A tryptophan on a loop, with a phenylalanine beside it, marked one end of the binding site on the target, a FeoA-like domain-containing ferrous iron transporter protein from Comamonadaceae. The binder was a 94-residue miniprotein. All structures and binding effects described here were predicted by computer, and none was measured at the bench.

Target sequence: MLTNLNQATVRQWHRIAAHSAHHPRLLELGFLPLENVRVLQRSWFKTGALVVQVGDAVFGLRPDEAVQIEVHPHHEALAEPIAA

Starting binder sequence: SGVEIEDFAIRYNPKTGLVIVKLLLRDLKTGELRELVIPLLVKAKRISEKIKEEIKQAIKKAVKSWPPATEEDADRIAGFIADLVKELIEIAHQ

This is the structural model for those sequences.
């Protein structure tokens, strides 16, 4: 089910949707299509900022940034490759 | 008075052990911004409480180098970042 990073379940791995249309700055930080991403904490400073992991990096994201990033839940059963 | 985190980034290279912490701090009194770049070399793949404390103290020293930051601010910010560095390193080696 498609959602956005601002509404993603905390500490659950997600995968960035192939066609997520988020701001180029977020692409430059490493929020690339099909990349694994996870919200570590919500609302820890200022106005509800999120602590987000993407790959081997952690960033603080504002809600208006996180909402741009479309994601799918990355369940273990769905993460297994399809043979062939 | 004091300071608060405006923005931050932590990047970890698991092959070299290099951690780069970038902090953007805001002086709550004046609105002035200060960027700190804190390179750390962490070879351990499991972060003991002793290693985490060393990471914290390095970050705390950097935050305290900017006069608007109080001891309390530096301790709080450094603790927050050190916890994230520990988690990032340990996840990378699961």
């Amino acid at each position: 089910m498609l959602t956005n990073l601002n509404q993603a379940t905390v500490r659950q791995w997600h995968r960035i949707a192939a066609h997520s249309a988020h701001h180029p700055r977020l692409l430059e930080l490493g929020f690339l299509p099909l990349e694994n991403v996870r919200v570590l904490q919500r609302s820890w400073f200022k106005t509800g900022a999120l602590v987000v992991q993407v790959g081997d990096a952690v960033f603080g994201l504002r809600p208006d940034e996180a909402v741009q990033i479309e994601v799918h839940p990355h369940h273990e059963a769905l993460a297994e490759p399809i043979a062939a | 008075s004091g300071v608060e985190i405006e923005d931050f980034a932590i990047r970890y290279n698991p092959k070299t052990g290099l951690v780069i912490v970038k902090l953007l701090l805001r002086d709550l009194k004046t609105g002035e911004l200060r960027e700190l770049v804190i390179p750390l070399l962490v070879k351990a793949k499991r972060i003991s409480e002793k290693i985490k404390e060393e990471i914290k103290q390095a970050i705390k020293k950097a935050v305290k180098s900017w006069p608007p930051a109080t001891e309390e601010d530096a301790d709080r910010i450094a603790g927050f970042i050190a916890d994230l560095v520990k988690e990032l390193i340990e996840i990378a080696h699961q």

The binder's first strand paired with target residues D56, V58 and G60 through backbone hydrogen bonds, and its F8 lay against target W44, V51 and V58 to G60. From its second helix, F80, L84 and L88 added hydrophobic contacts, while E87 formed a salt bridge with target R11. Each step mutated the best design so far, called the reference, initially this starting binder.

The first step changed Y to A at position 12, and predicted binding was reduced. Alanine kept the backbone hydrogen bond to target D56, which needs no particular side chain, but binder P14 lost its contact with D56. A larger residue may have helped position the adjoining loop.

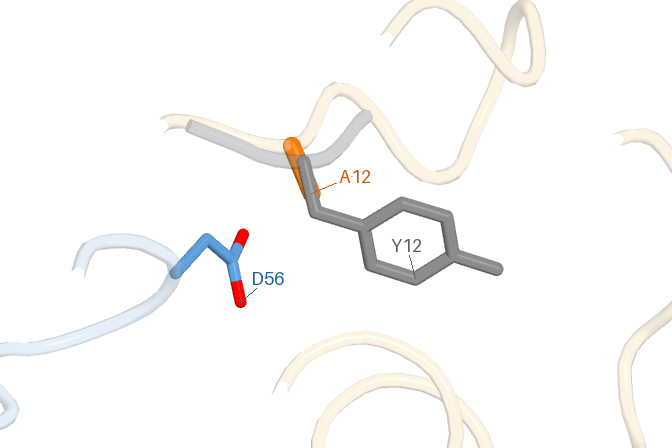
Y to A at position 12 beside target D56, with the old side chain gray, the new one orange and the target's residues blue. In every panel, a dashed line is a polar contact in that particular model; some don't hold up in repeat predictions, and the text doesn't count them.

With A to M at position 92, in the second helix, the design scored below the reference. Methionine rested against target D56, which alanine had only grazed, and binder E4 gained contact with target F45, but P14 again left D56. A greasy side chain was probably a poor partner for that carboxylate.

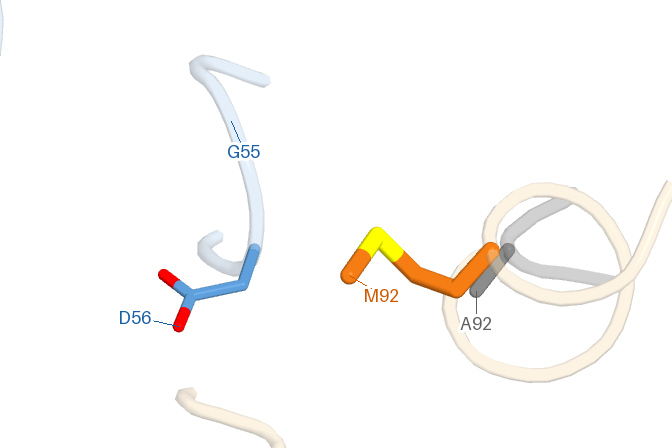
A to M at position 92, near target G55 and D56.

The next step combined E to N at position 4, R to N at 11, E to K at 87 and L to I at 88. Predicted affinity decreased sharply, and the binder could not be placed reliably. Lysine put a positive charge where glutamate had paired with target R11, a plausible cost, although the four mutations could not be separated.

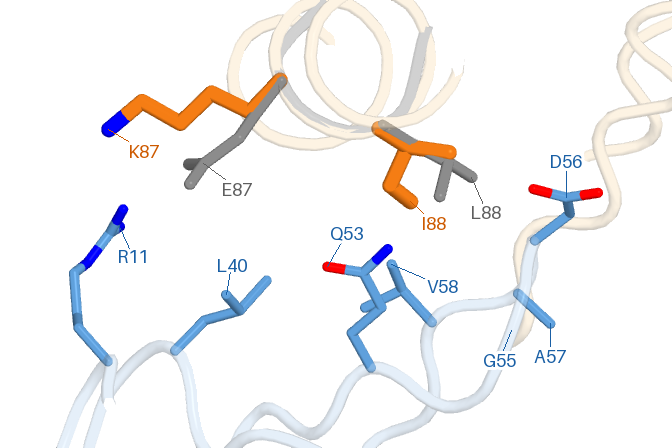
L to I at 88 and E to K at 87, overlaid on the earlier pose, with target R11, Q53 and V58 among the neighbors.

A to E at position 9, Y to R at 12, L to I at 84 and I to V at 89 came next, and predicted affinity increased. In the strand, E9 still lay on target F59 and R12 kept the backbone bond to D56. In the helix, I84 reached target V58 as well as V51, perhaps filling that hydrophobic patch better, while position 89 still made no lasting contact. Binder R11 shifted from target F59 to A57, and L88 lost touch with Q53 and A57. No single mutation could be credited, and all four entered the new reference.

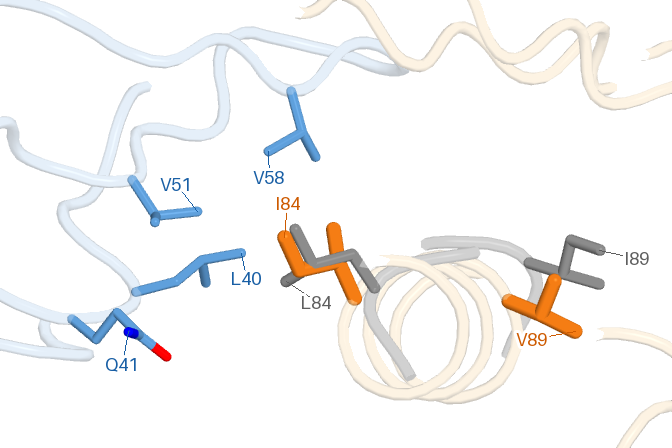
L to I at 84 and I to V at 89, with target L40, Q41, V51 and V58.

After I to K at position 5, R to A at 11, F to A at 80 and E to F at 87, the design scored far below the reference and had no dependable placement. Binder I5 and F80 had covered target W44 and F45, binder R11 had hydrogen-bonded to the backbone of target L29, and E87 had paired with target R11 and R38. Any of these losses could have mattered.

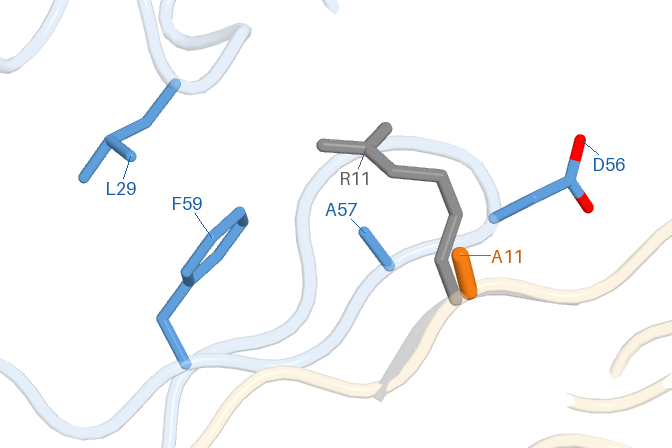
R to A at position 11, overlaid on the earlier pose, with target L29, D56, A57 and F59.

E to D at position 4 left predicted binding essentially unchanged, and the reference stayed. The shorter acid only brushed target F45, where glutamate had rested, suggesting that this contact contributed little.

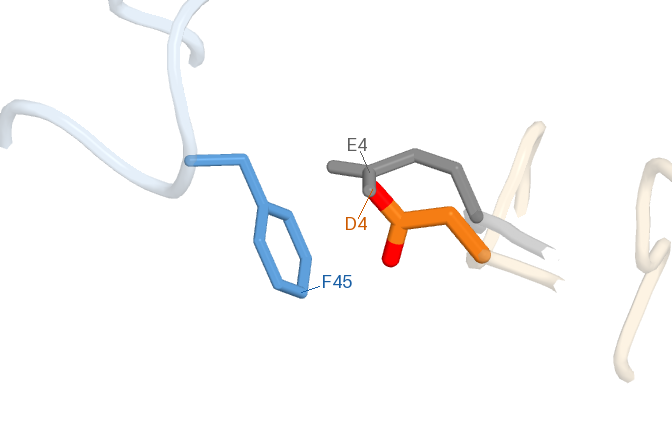
E to D at position 4, beside target F45.

With E to R at position 87, the binder was predicted to bind more weakly. The salt bridges to target R11 and R38 gave way to a positive charge near target R11. Lost attraction and added repulsion were the likely causes.

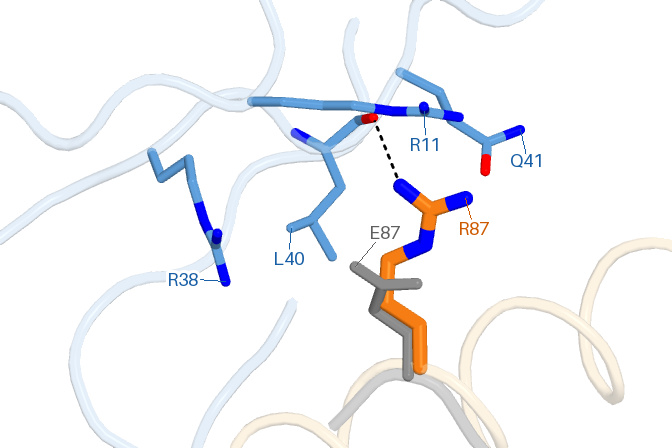
E to R at position 87, with target R11, R38, L40 and Q41.

L to R at position 88 greatly reduced predicted binding, leaving the binder's placement uncertain. Leucine had sat against target D56 and V58. Although arginine might have paired with the aspartate, its charged tip was presumably ill suited to the hydrophobic surface at V58.

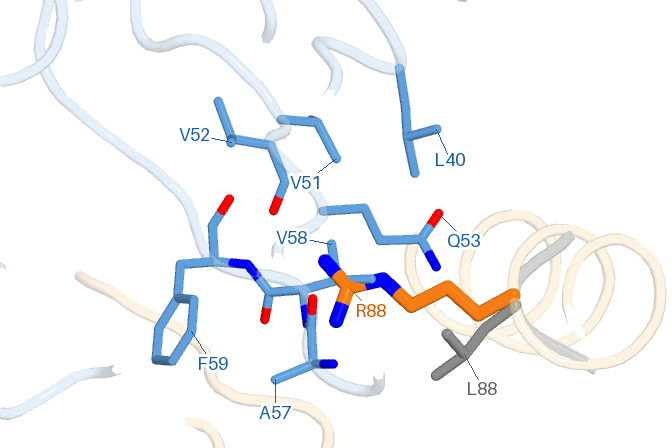
L to R at position 88, overlaid on the earlier pose, with target V51, Q53 and V58 among the neighbors.

Another step changed F to Y at position 8, R to E at 12, P to G at 14 and F to H at 80. Predicted affinity fell steeply, and no trustworthy complex emerged. Both phenylalanines had touched target W44 and V51, where more polar rings may have fitted poorly. E12 also brought a negative charge toward target D56, and glycine could have loosened the loop.

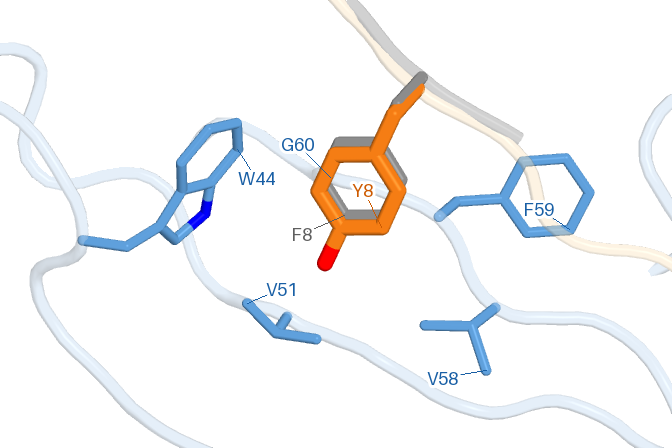
F to Y at position 8, overlaid on the earlier pose, with target W44, V51 and V58 to G60.

The combination of E to R at position 4, F to W at 8, R to E at 11 and R to A at 12 scored far below the reference, with no reliable binding geometry. Tryptophan may have been too bulky for the space F8 occupied over target V51 and G60, but the binder also lost R11, its link to target L29 and A57.

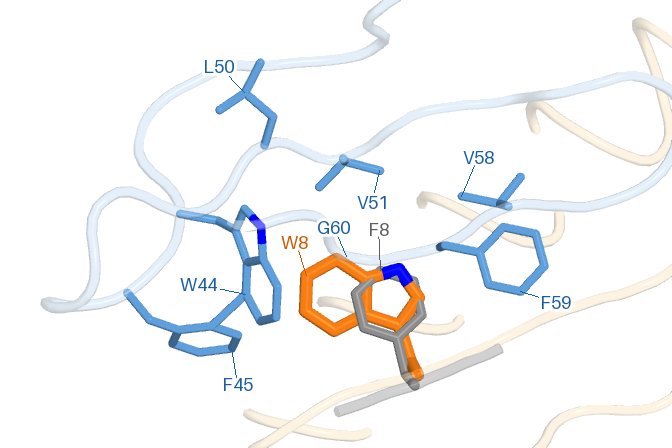
F to W at position 8, overlaid on the earlier pose, with target W44, V51 and G60 among the neighbors.

For E to R at position 4, F to I at 8, R to G at 11 and E to D at 87, predicted binding was much reduced and the position of the binder unresolved. Isoleucine lacked the flat ring that had lain on the target's strands, glycine tends to destabilize a strand, and aspartate may have fallen short of the target's arginines.

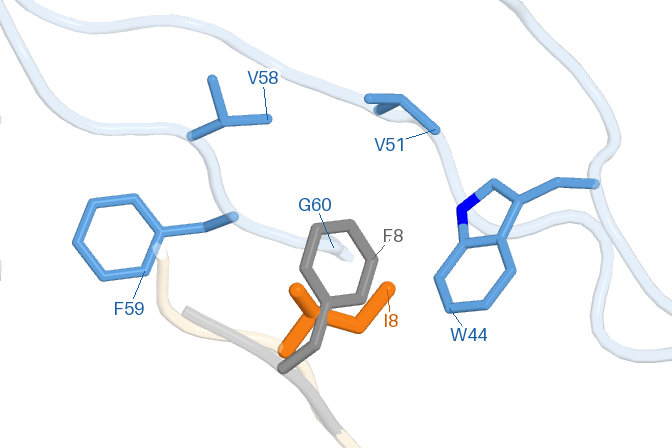
F to I at position 8, overlaid on the earlier pose, with target W44, V51 and V58 to G60.

R to K at position 76, in the second helix, scored about level with the reference and was not kept. Arginine had only skimmed target F45, and lysine made no persistent contact, so little seemed to be at stake.

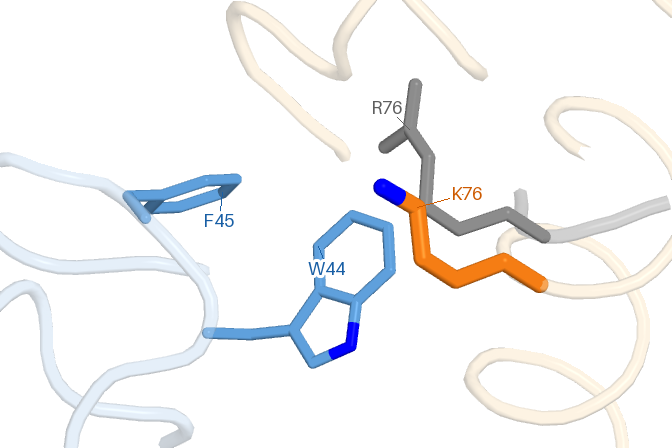
R to K at position 76, near target W44 and F45.

Next came E to R at position 4, I to Q at 5, E to W at 9 and I to T at 91, and predicted affinity decreased. R4 and W9 kept their predecessors' contacts with target F45 and F59. T91 traded contact with target R38 for a hydrogen bond to Q53, while binder R12 gained a salt bridge to target D56 and L88 regained A57. However, binder Q5 and F80 both lost target F45, which may have outweighed the gains.

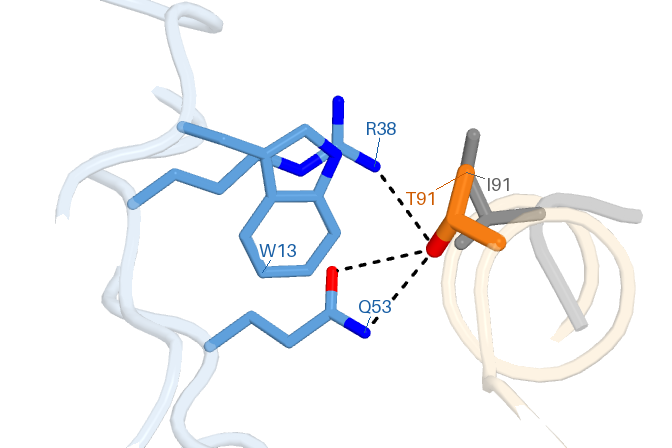
I to T at position 91, with target W13, R38 and Q53.

With E to D at position 4, F to I at 8, E to K at 9 and I to K at 10, the design was predicted to bind far more weakly and found no convincing placement. All four lay in the pairing strand. Besides losing the F8 ring, it put lysine where I10 had bonded to the backbone of target V58, possibly forcing a charge into hydrophobic surroundings.

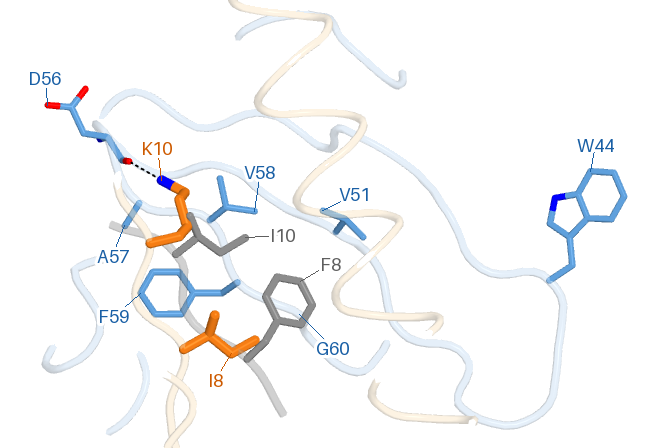
F to I at 8 and I to K at 10, with target W44, V51 and D56 to G60.

I to S at position 91 increased predicted affinity greatly, and this design became the reference. Isoleucine had leaned on target R38, whereas serine hydrogen-bonded to Q53, and binder L88 regained contact with Q53 too. A small hydroxyl side chain apparently suited this polar edge. Threonine had made a similar bond, but its companion mutations may have masked any benefit.

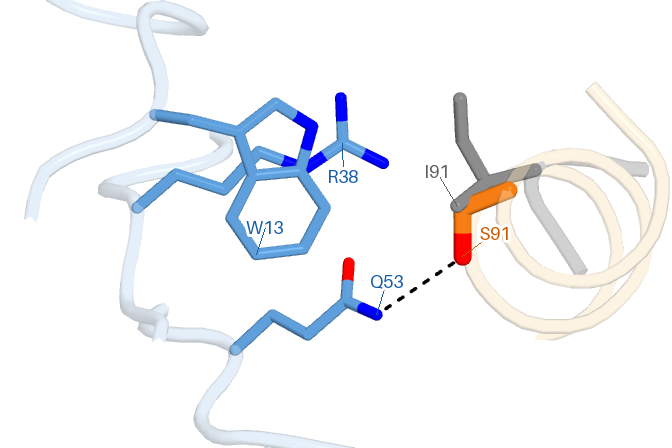
I to S at position 91, with target W13, R38 and Q53.

L to A at position 88 scored far below that reference. Leucine had fitted against target Q53, D56 and V58, while alanine barely reached Q53 and V58. Together with the arginine result, this suggested a need for both bulk and hydrophobicity.

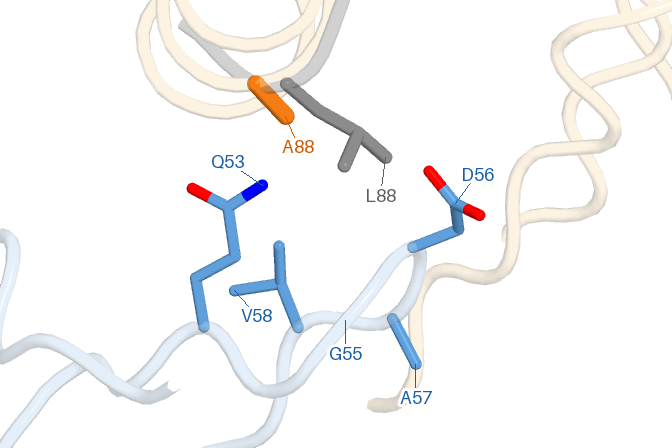
L to A at position 88, with target Q53 and G55 to V58.

The best design carried A to E at position 9, Y to R at 12, L to I at 84, I to V at 89 and I to S at 91. It was predicted to bind far more tightly than the start, with a confidently modelled interface.

Final binder sequence: SGVEIEDFEIRRNPKTGLVIVKLLLRDLKTGELRELVIPLLVKAKRISEKIKEEIKQAIKKAVKSWPPATEEDADRIAGFIADIVKELVESAHQ

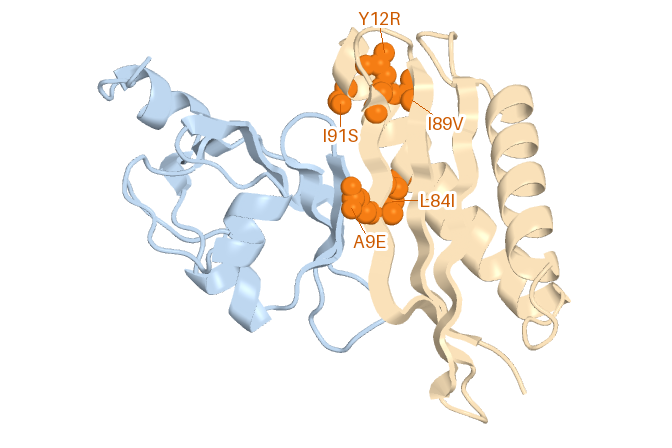
The final complex, with the target pale blue, the binder pale orange and side chains that differ from the start as orange spheres.

For this target, the predictions favored a binder strand paired with the backbone at D56 and V58, and hydrophobic side chains at binder positions 8, 80, 84 and 88 covering target W44, F45, V51 and V58. The clearest preferences were leucine at 88, glutamate at 87 facing target R11, and serine at 91 facing target Q53. Keeping binder F8, R11 and F80 also looked prudent, though they were only replaced alongside other mutations. Positions 4 and 76 tolerated conservative swaps. The predictions disfavored a positive charge at 87, a small or charged residue at 88, alanine in place of tyrosine at 12, and methionine at 92.